Student: The target is a Knr4/Smi1-like domain-containing protein from Bacillaceae.

Target sequence: MYMAFIEQTLTGLKNRLDEKFSMIVSRPEGENGQVVCSFNEPATMEQIREFEMDTNWILPKDFIEFLLLHNGCTIFDTLDEGENIGGGLEIYSLEEIKSTYEDLQTDEAFIPIGSVLEHFLVISIKRLNEQNPNYLMISSIPAEELFEPLELNFELFLDRYIVSQGDNFWSWPVYTAENYYDLK

Starting binder: MTIEELREAFLDLVDNSDDVSPKFKRRIKNEYERRKDKLKEGFDEDTTIKALEFEFKWKARQLEKYKR

Folding the sequences together gives this model.
Amino acid sequence: MYMAFIEQTLTGLKNRLDEKFSMIVSRPEGENGQVVCSFNEPATMEQIREFEMDTNWILPKDFIEFLLLHNGCTIFDTLDEGENIGGGLEIYSLEEIKSTYEDLQTDEAFIPIGSVLEHFLVISIKRLNEQNPNYLMISSIPAEELFEPLELNFELFLDRYIVSQGDNFWSWPVYTAENYYDLK
Amino acid sequence: MTIEELREAFLDLVDNSDDVSPKFKRRIKNEYERRKDKLKEGFDEDTTIKALEFEFKWKARQLEKYKR
């Protein structure tokens, strides 16, 4: 029996995690690091429908499939001597999406669904309305609506992020994980 | 609030956040400072304040989420 692509991706990840949802990853310098994930409880279809009614948005099918498994998660936060110091991919719960959108105070047109380091991951409502499957955008300055297209949907983004073990494959010009932890 | 008053309020929030890793707090402070400097170089004061108010709220939620 086939599982949805999202479910296959998450099952593959969870099979690599230990009982504390952690694993060892290889870093570019050849050093090993430890990362940790967390997964929220599923959203219900009723919660998703209410969210769509409240916002007047229609969420893409692949993102809904994710929410029905987990209403938000974090993937590949850094563990430093047993402490979670962040730095991974955060995918927002429905509640966090709504709060974040309200805080952005933008004219549009983007649904904030997550972040990694200083970059903000959003769904382009314009691209959804155009039936463009490549609806994800990313920005380091989200409050200024300076978003660049990733040319991916959510399920492909998530799989690529997980397969690369948290590599910033979209080529972020300013920050790496090292830069976030070794500042003065 | 002025940019400096907002910054001081943010640093106070971070310093008073219990049960959050010191390295996580340092990351959060550094990100805020870098964002502030970048915004001040590229945007007017009103736009900078608006963007920093969002950054403040976003970081506040992260501090709550990353309690030990």

All structures and outcomes here are computed predictions, not measurements.

In binder helix 3, Arg61 bonds to target Thr100 and Asp103, and Tyr66 to target Asp77. Does Arg61→Lys + Tyr66→Phe favour or disfavour binding?

Tutor: It strongly disfavours predicted binding. No reliable pose emerges, so the cause is uncertain, but phenylalanine lacks tyrosine's hydroxyl and lysine offers fewer hydrogen bonds than arginine.

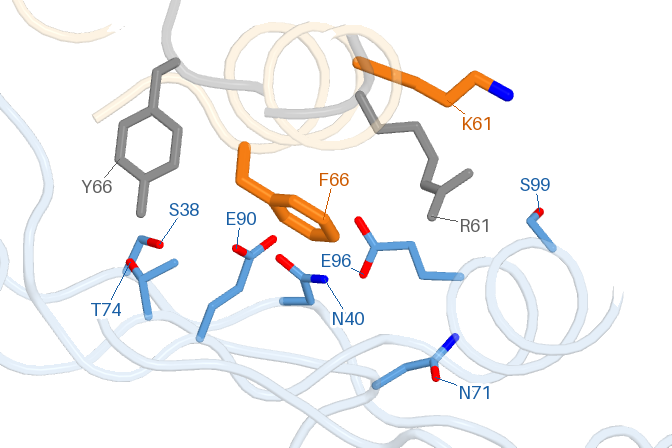
Arg61→Lys + Tyr66→Phe overlaid on the parent's pose, with old side chains gray, new ones orange and target residues, including Thr74 and Glu90, blue. Each close-up shows one of several predicted models, with close polar atoms joined by dashes; a bond that most other predictions lack is treated as absent in the text.

Student: Binder loop residue Ser21 hydrogen-bonds to target Glu83. In helix 2, Tyr32 has no steady contact, while Arg35 bonds to the target backbone at Glu118 and Ser140. What happens to binding with Ser21→His + Tyr32→Phe + Arg35→Gln?

Tutor: Predicted binding improves, making this mutant the parent. His21 bonds to target Asp80 and lies against Glu83 and Ile85, Gln35 keeps the Ser140 bond, and Phe32 stays uninvolved. Histidine's broader contact may help, though no mutation is isolated.

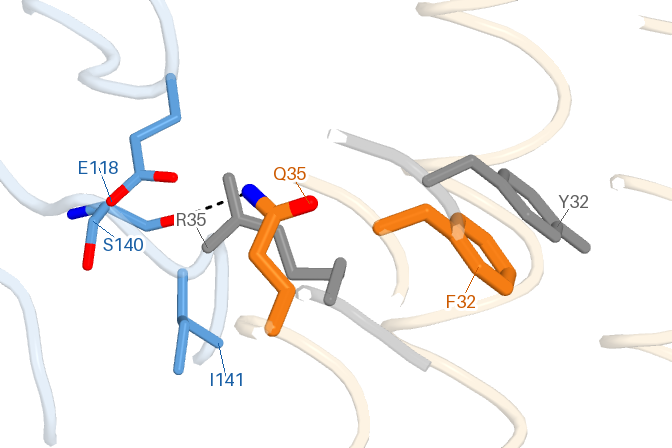
Arg35→Gln + Tyr32→Phe, with target Glu118, Ser140 and Ile141.

Student: Binder Gly42 has no steady partner, loop residue Phe43 rests on target Ala143, Glu145 and Leu146, and helix 3's Trp58 hydrogen-bonds to target Tyr92. What happens to affinity with Gly42→Leu + Phe43→Leu + Trp58→Phe?

Tutor: Predicted affinity falls sharply. Leu42 adds no contact and Leu43 only grazes target Ile141. Phe58 still meets target Ser115 and Phe120 but lacks the ring NH that bonded Tyr92. Both aromatic replacements may contribute.

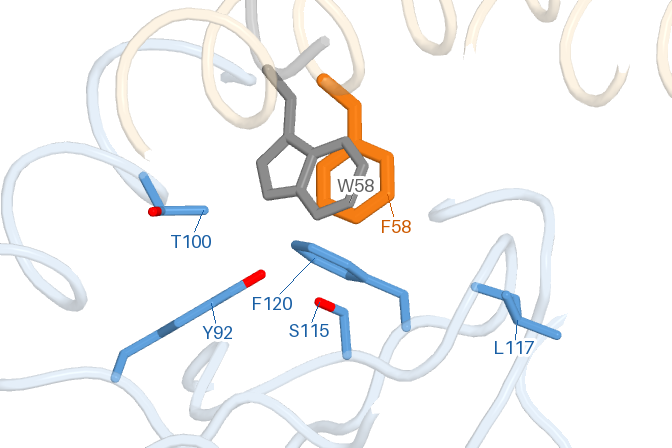
Trp58→Phe, with target Tyr92, Ser115 and Phe120.

Student: In binder helix 3, Ala51 has no lasting contact, Phe54 nestles against target Leu104, Phe120 and Pro142, and Arg61 pairs with target Asp103. Does Ala51→Glu + Phe54→Tyr + Arg61→Tyr hold the target more firmly than the parent does?

Tutor: No, far less firmly in the prediction, with no dependable pose. Added polarity near a hydrophobic patch and removal of a positive charge are plausible causes.

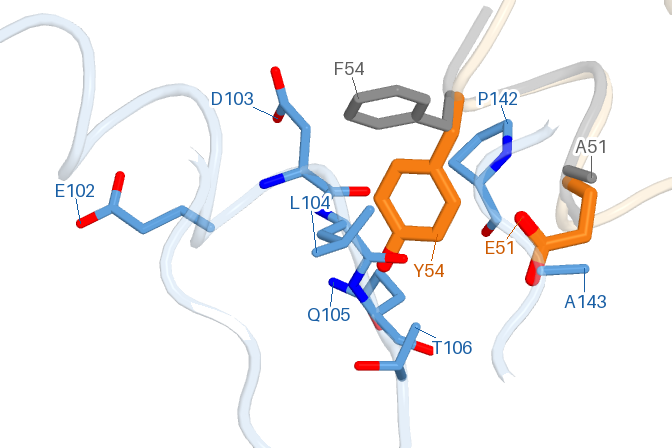
Phe54→Tyr + Ala51→Glu overlaid on the parent's pose, with target Asp103, Leu104 and Pro142.

Student: Binder Trp58 bonds to target Tyr92, and Gln62, a turn along, to target Glu90. Is Trp58→Phe + Gln62→Lys affinity-enhancing, affinity-reducing or neutral?

Tutor: Strongly affinity-reducing, as modelled. The mutant cannot be placed with confidence, so disruption of those hydrogen bonds is only an inference.

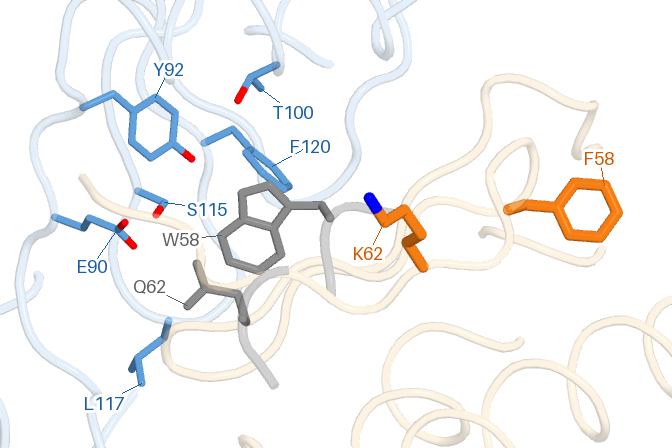
Trp58→Phe + Gln62→Lys overlaid on the parent's pose, with target Glu90 and Tyr92.

Student: Arg27, in binder helix 2, bonds to target Ile85's backbone and touches Leu117. Glu55, in helix 3, lies against target Phe120 and Pro142. Claim: Arg27→Trp + Glu55→Trp binds better than the parent. Agree or disagree?

Tutor: Disagree; it is predicted to bind far worse. Trp27 keeps Leu117 but loses the backbone bond, and Trp55 makes no steady contact, perhaps being too bulky.

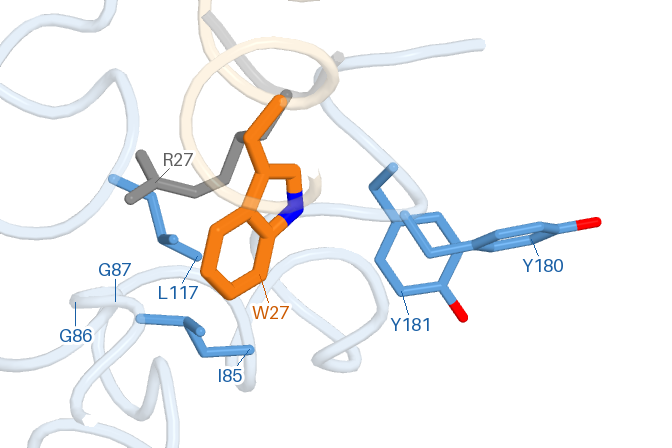
Arg27→Trp, with target Ile85 and Leu117.

Student: Binder Val14, in helix 1, and Asn30, in helix 2, have no steady target contacts. Does Val14→Ala + Asn30→Gly favour binding?

Tutor: It disfavours predicted binding. Binder Arg27 loses target Leu117, while binder Glu31 and Arg34 lose target Glu118. A flexible glycine or poorer internal packing may unsettle helix 2.

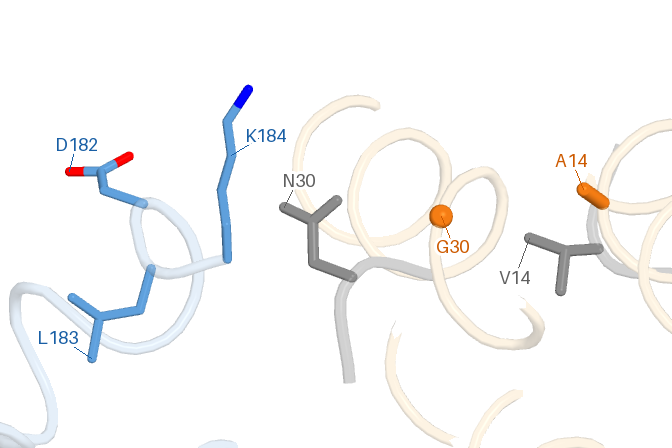
Asn30→Gly + Val14→Ala, with target Asp182, Leu183 and Lys184.

Student: What happens to binding with Asn30→Asp + Phe43→Val, which changes that same asparagine and the ring resting on target Ala143, Glu145 and Leu146?

Tutor: Binding is expected to deteriorate. Asp30 finds no partner and Val43 reaches only Leu146. Valine's smaller surface may outweigh contacts gained elsewhere.

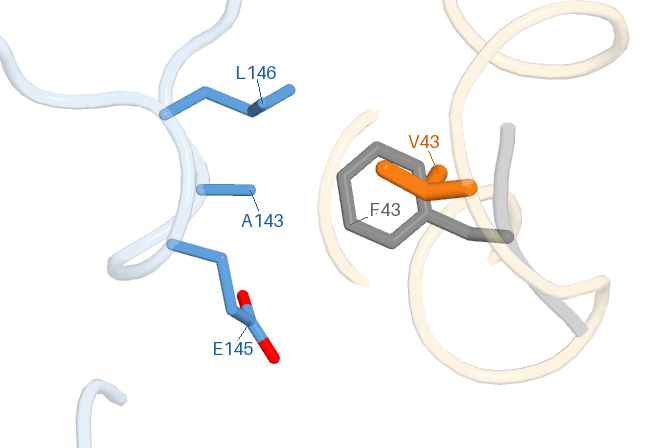
Phe43→Val, with target Ala143, Glu145 and Leu146.

Student: Binder Arg26 has no stable contact, Arg27 holds target Ile85 and Leu117, and Glu55 meets target Phe120 and Pro142. What does Arg26→Gln + Arg27→Asn + Glu55→Asp do to affinity?

Tutor: Computed affinity falls. Gln26 stays uninvolved, while Asn27 merely brushes Ile85, as Asp55 does Phe120. Both probably lack the reach.

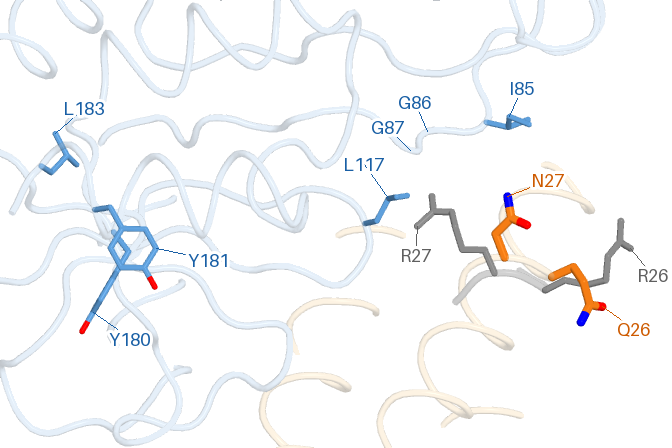
Arg27→Asn + Arg26→Gln, with target Ile85 and Leu117.

Student: Arg27→Leu + Arg61→Ser replaces the arginines bonded to target Ile85 and to Thr100 and Asp103. Is the target bound more firmly?

Tutor: No, much less firmly, by prediction. Leu27 touches target Leu117, Tyr180 and Tyr181 without the backbone bond, and Ser61 loses contact. The extra packing apparently cannot replace those polar links.

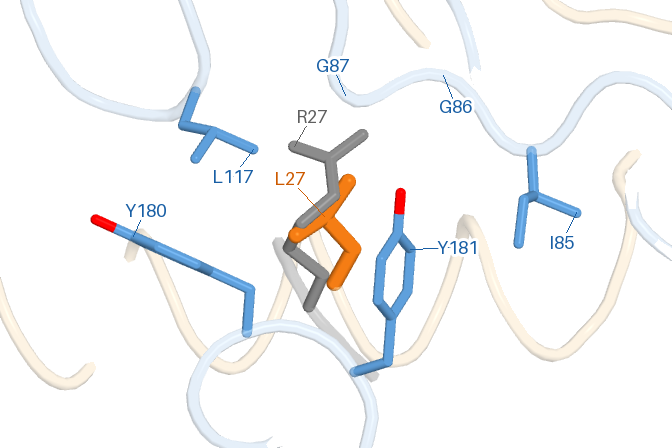
Arg27→Leu, with target Leu117, Tyr180 and Tyr181.

Student: In binder helix 3, Lys50 grazes target Gln105, and Glu55 sits against target Phe120 and Pro142. How would you classify Lys50→Arg + Glu55→Leu?

Tutor: Affinity-enhancing, as modelled, so it becomes the parent. Arg50 still only grazes Gln105, Leu55 keeps both partners, and binder Gln35 and Tyr66 gain hydrogen bonds. Leucine plausibly suits this nonpolar patch, having neither an acid's charge nor tryptophan's bulk, though Arg50 may contribute.

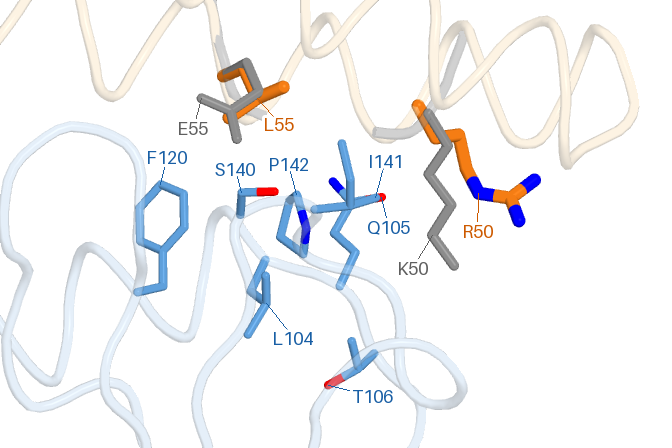
Glu55→Leu + Lys50→Arg, with target Gln105, Phe120 and Pro142.

Student: Binder His21 now rests on target Glu83 and Ile85, and Gln62 bonds to target Glu90. Claim: His21→Ser + Gln62→Lys is the better binder. Agree?

Tutor: Disagree; predicted binding is worse. Ser21 bonds to Glu83 but leaves Ile85, while Lys62 trades Glu90 for target Ser115 and Leu117's backbone. Binder Tyr66 loses Glu90 too. The new bonds seemingly fail to repay these losses.

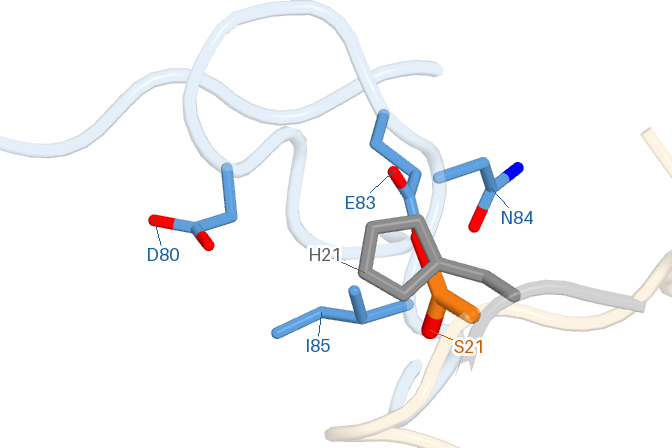
His21→Ser, with target Glu83 and Ile85.

Student: Glu31, in binder helix 2, lies against the likewise negative target Glu118, and binder Ala51 has no steady partner. Does Glu31→Gln + Ala51→Leu favour binding?

Tutor: It favours predicted binding and becomes the parent. Gln31 keeps the Glu118 contact without the charge, Leu51 lightly touches target Leu104 and Ile141 through Ala143, and binder Arg50 bonds to Leu104's backbone. Reduced repulsion, added contact or both could explain it.

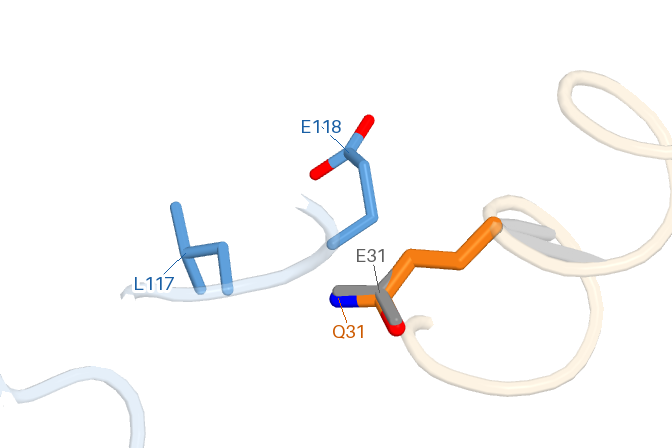
Glu31→Gln, with target Leu117 and Glu118.

Student: In binder helix 2, Lys23 pairs with target Asp80 and touches Ile85, while Gln35 bonds to the target backbone at Glu118 and Ser140. What happens to binding with Lys23→Arg + Gln35→Glu?

Tutor: Modelled binding deteriorates. Arg23 keeps the salt bridge but loses Ile85. Glu35 still touches target Ile141 but loses both bonds, probably because a carboxylate cannot donate hydrogen bonds as glutamine and arginine can.

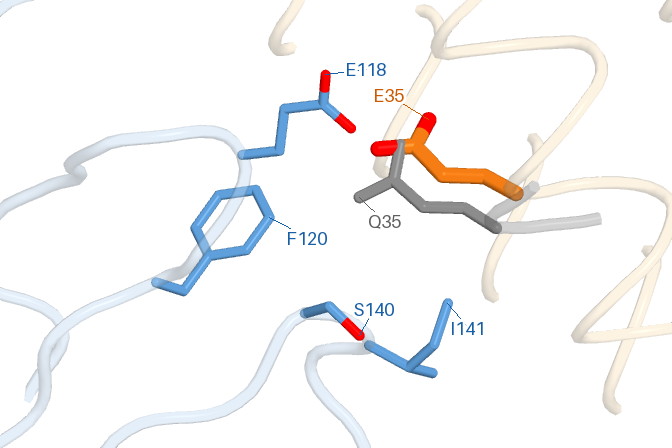
Gln35→Glu, with target Glu118, Ser140 and Ile141.

Student: Binder Trp58 bonds to target Tyr92 and covers Ser115 and Phe120, while its neighbour Lys59 skims target Glu118. What happens to affinity with Trp58→Phe + Lys59→Leu?

Tutor: Predicted affinity falls. Phe58 touches Tyr92 and Phe120 without the hydrogen bond, and Leu59 has no steady contact. Every mutant carrying Phe58 fares worse, suggesting tryptophan matters, although it never changes alone.

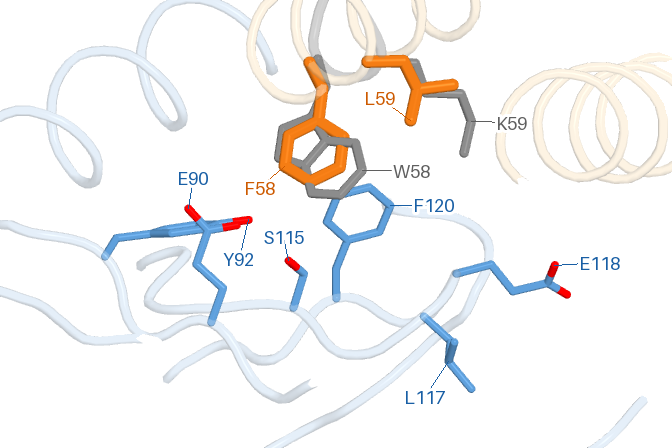
Trp58→Phe + Lys59→Leu, with target Tyr92, Glu118 and Phe120.

Student: Which design is best overall?

Tutor: The one carrying Ser21→His + Glu31→Gln + Tyr32→Phe + Arg35→Gln + Lys50→Arg + Ala51→Leu + Glu55→Leu. It has a confidently modelled interface and is predicted to bind far better than the start.

Its sequence: MTIEELREAFLDLVDNSDDVHPKFKRRIKNQFERQKDKLKEGFDEDTTIRLLEFLFKWKARQLEKYKR

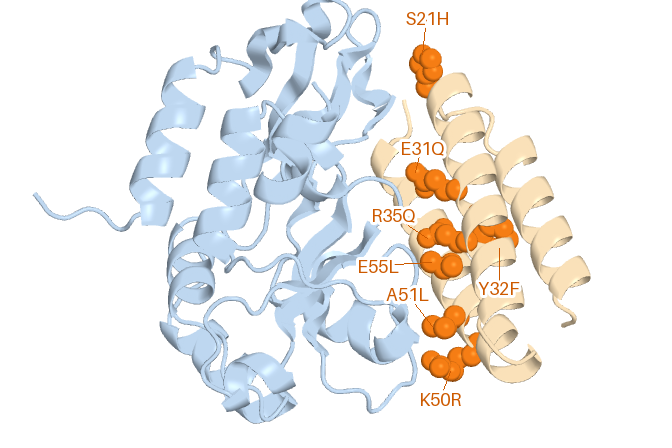
The final complex, with the target pale blue, the binder pale orange and side chains that differ from the start as orange spheres.

Student: What does this target want from a binder?

Tutor: The predictions favour hydrophobic packing surrounded by polar links, though each position's role is inferred from combined mutations. Binder Phe54, Leu55 and Trp58 gather around target Phe120, with tryptophan also bonding to target Tyr92, while binder Phe43 covers the patch at target Leu146.

The target's acids favour positive partners: binder Lys23 for Asp80, Arg34 for Glu118, Arg61 for Asp103, Lys65 for Glu90 and Arg68 for Glu83. Binder His21, Arg27, Gln35, Arg50, Gln62 and Tyr66 supply hydrogen bonds.

On the binder, the predictions argue against acids at 31, 35 and 55, smaller side chains at 43 and 58, great bulk at 55, glycine at 30, and replacing Arg27 or Arg61.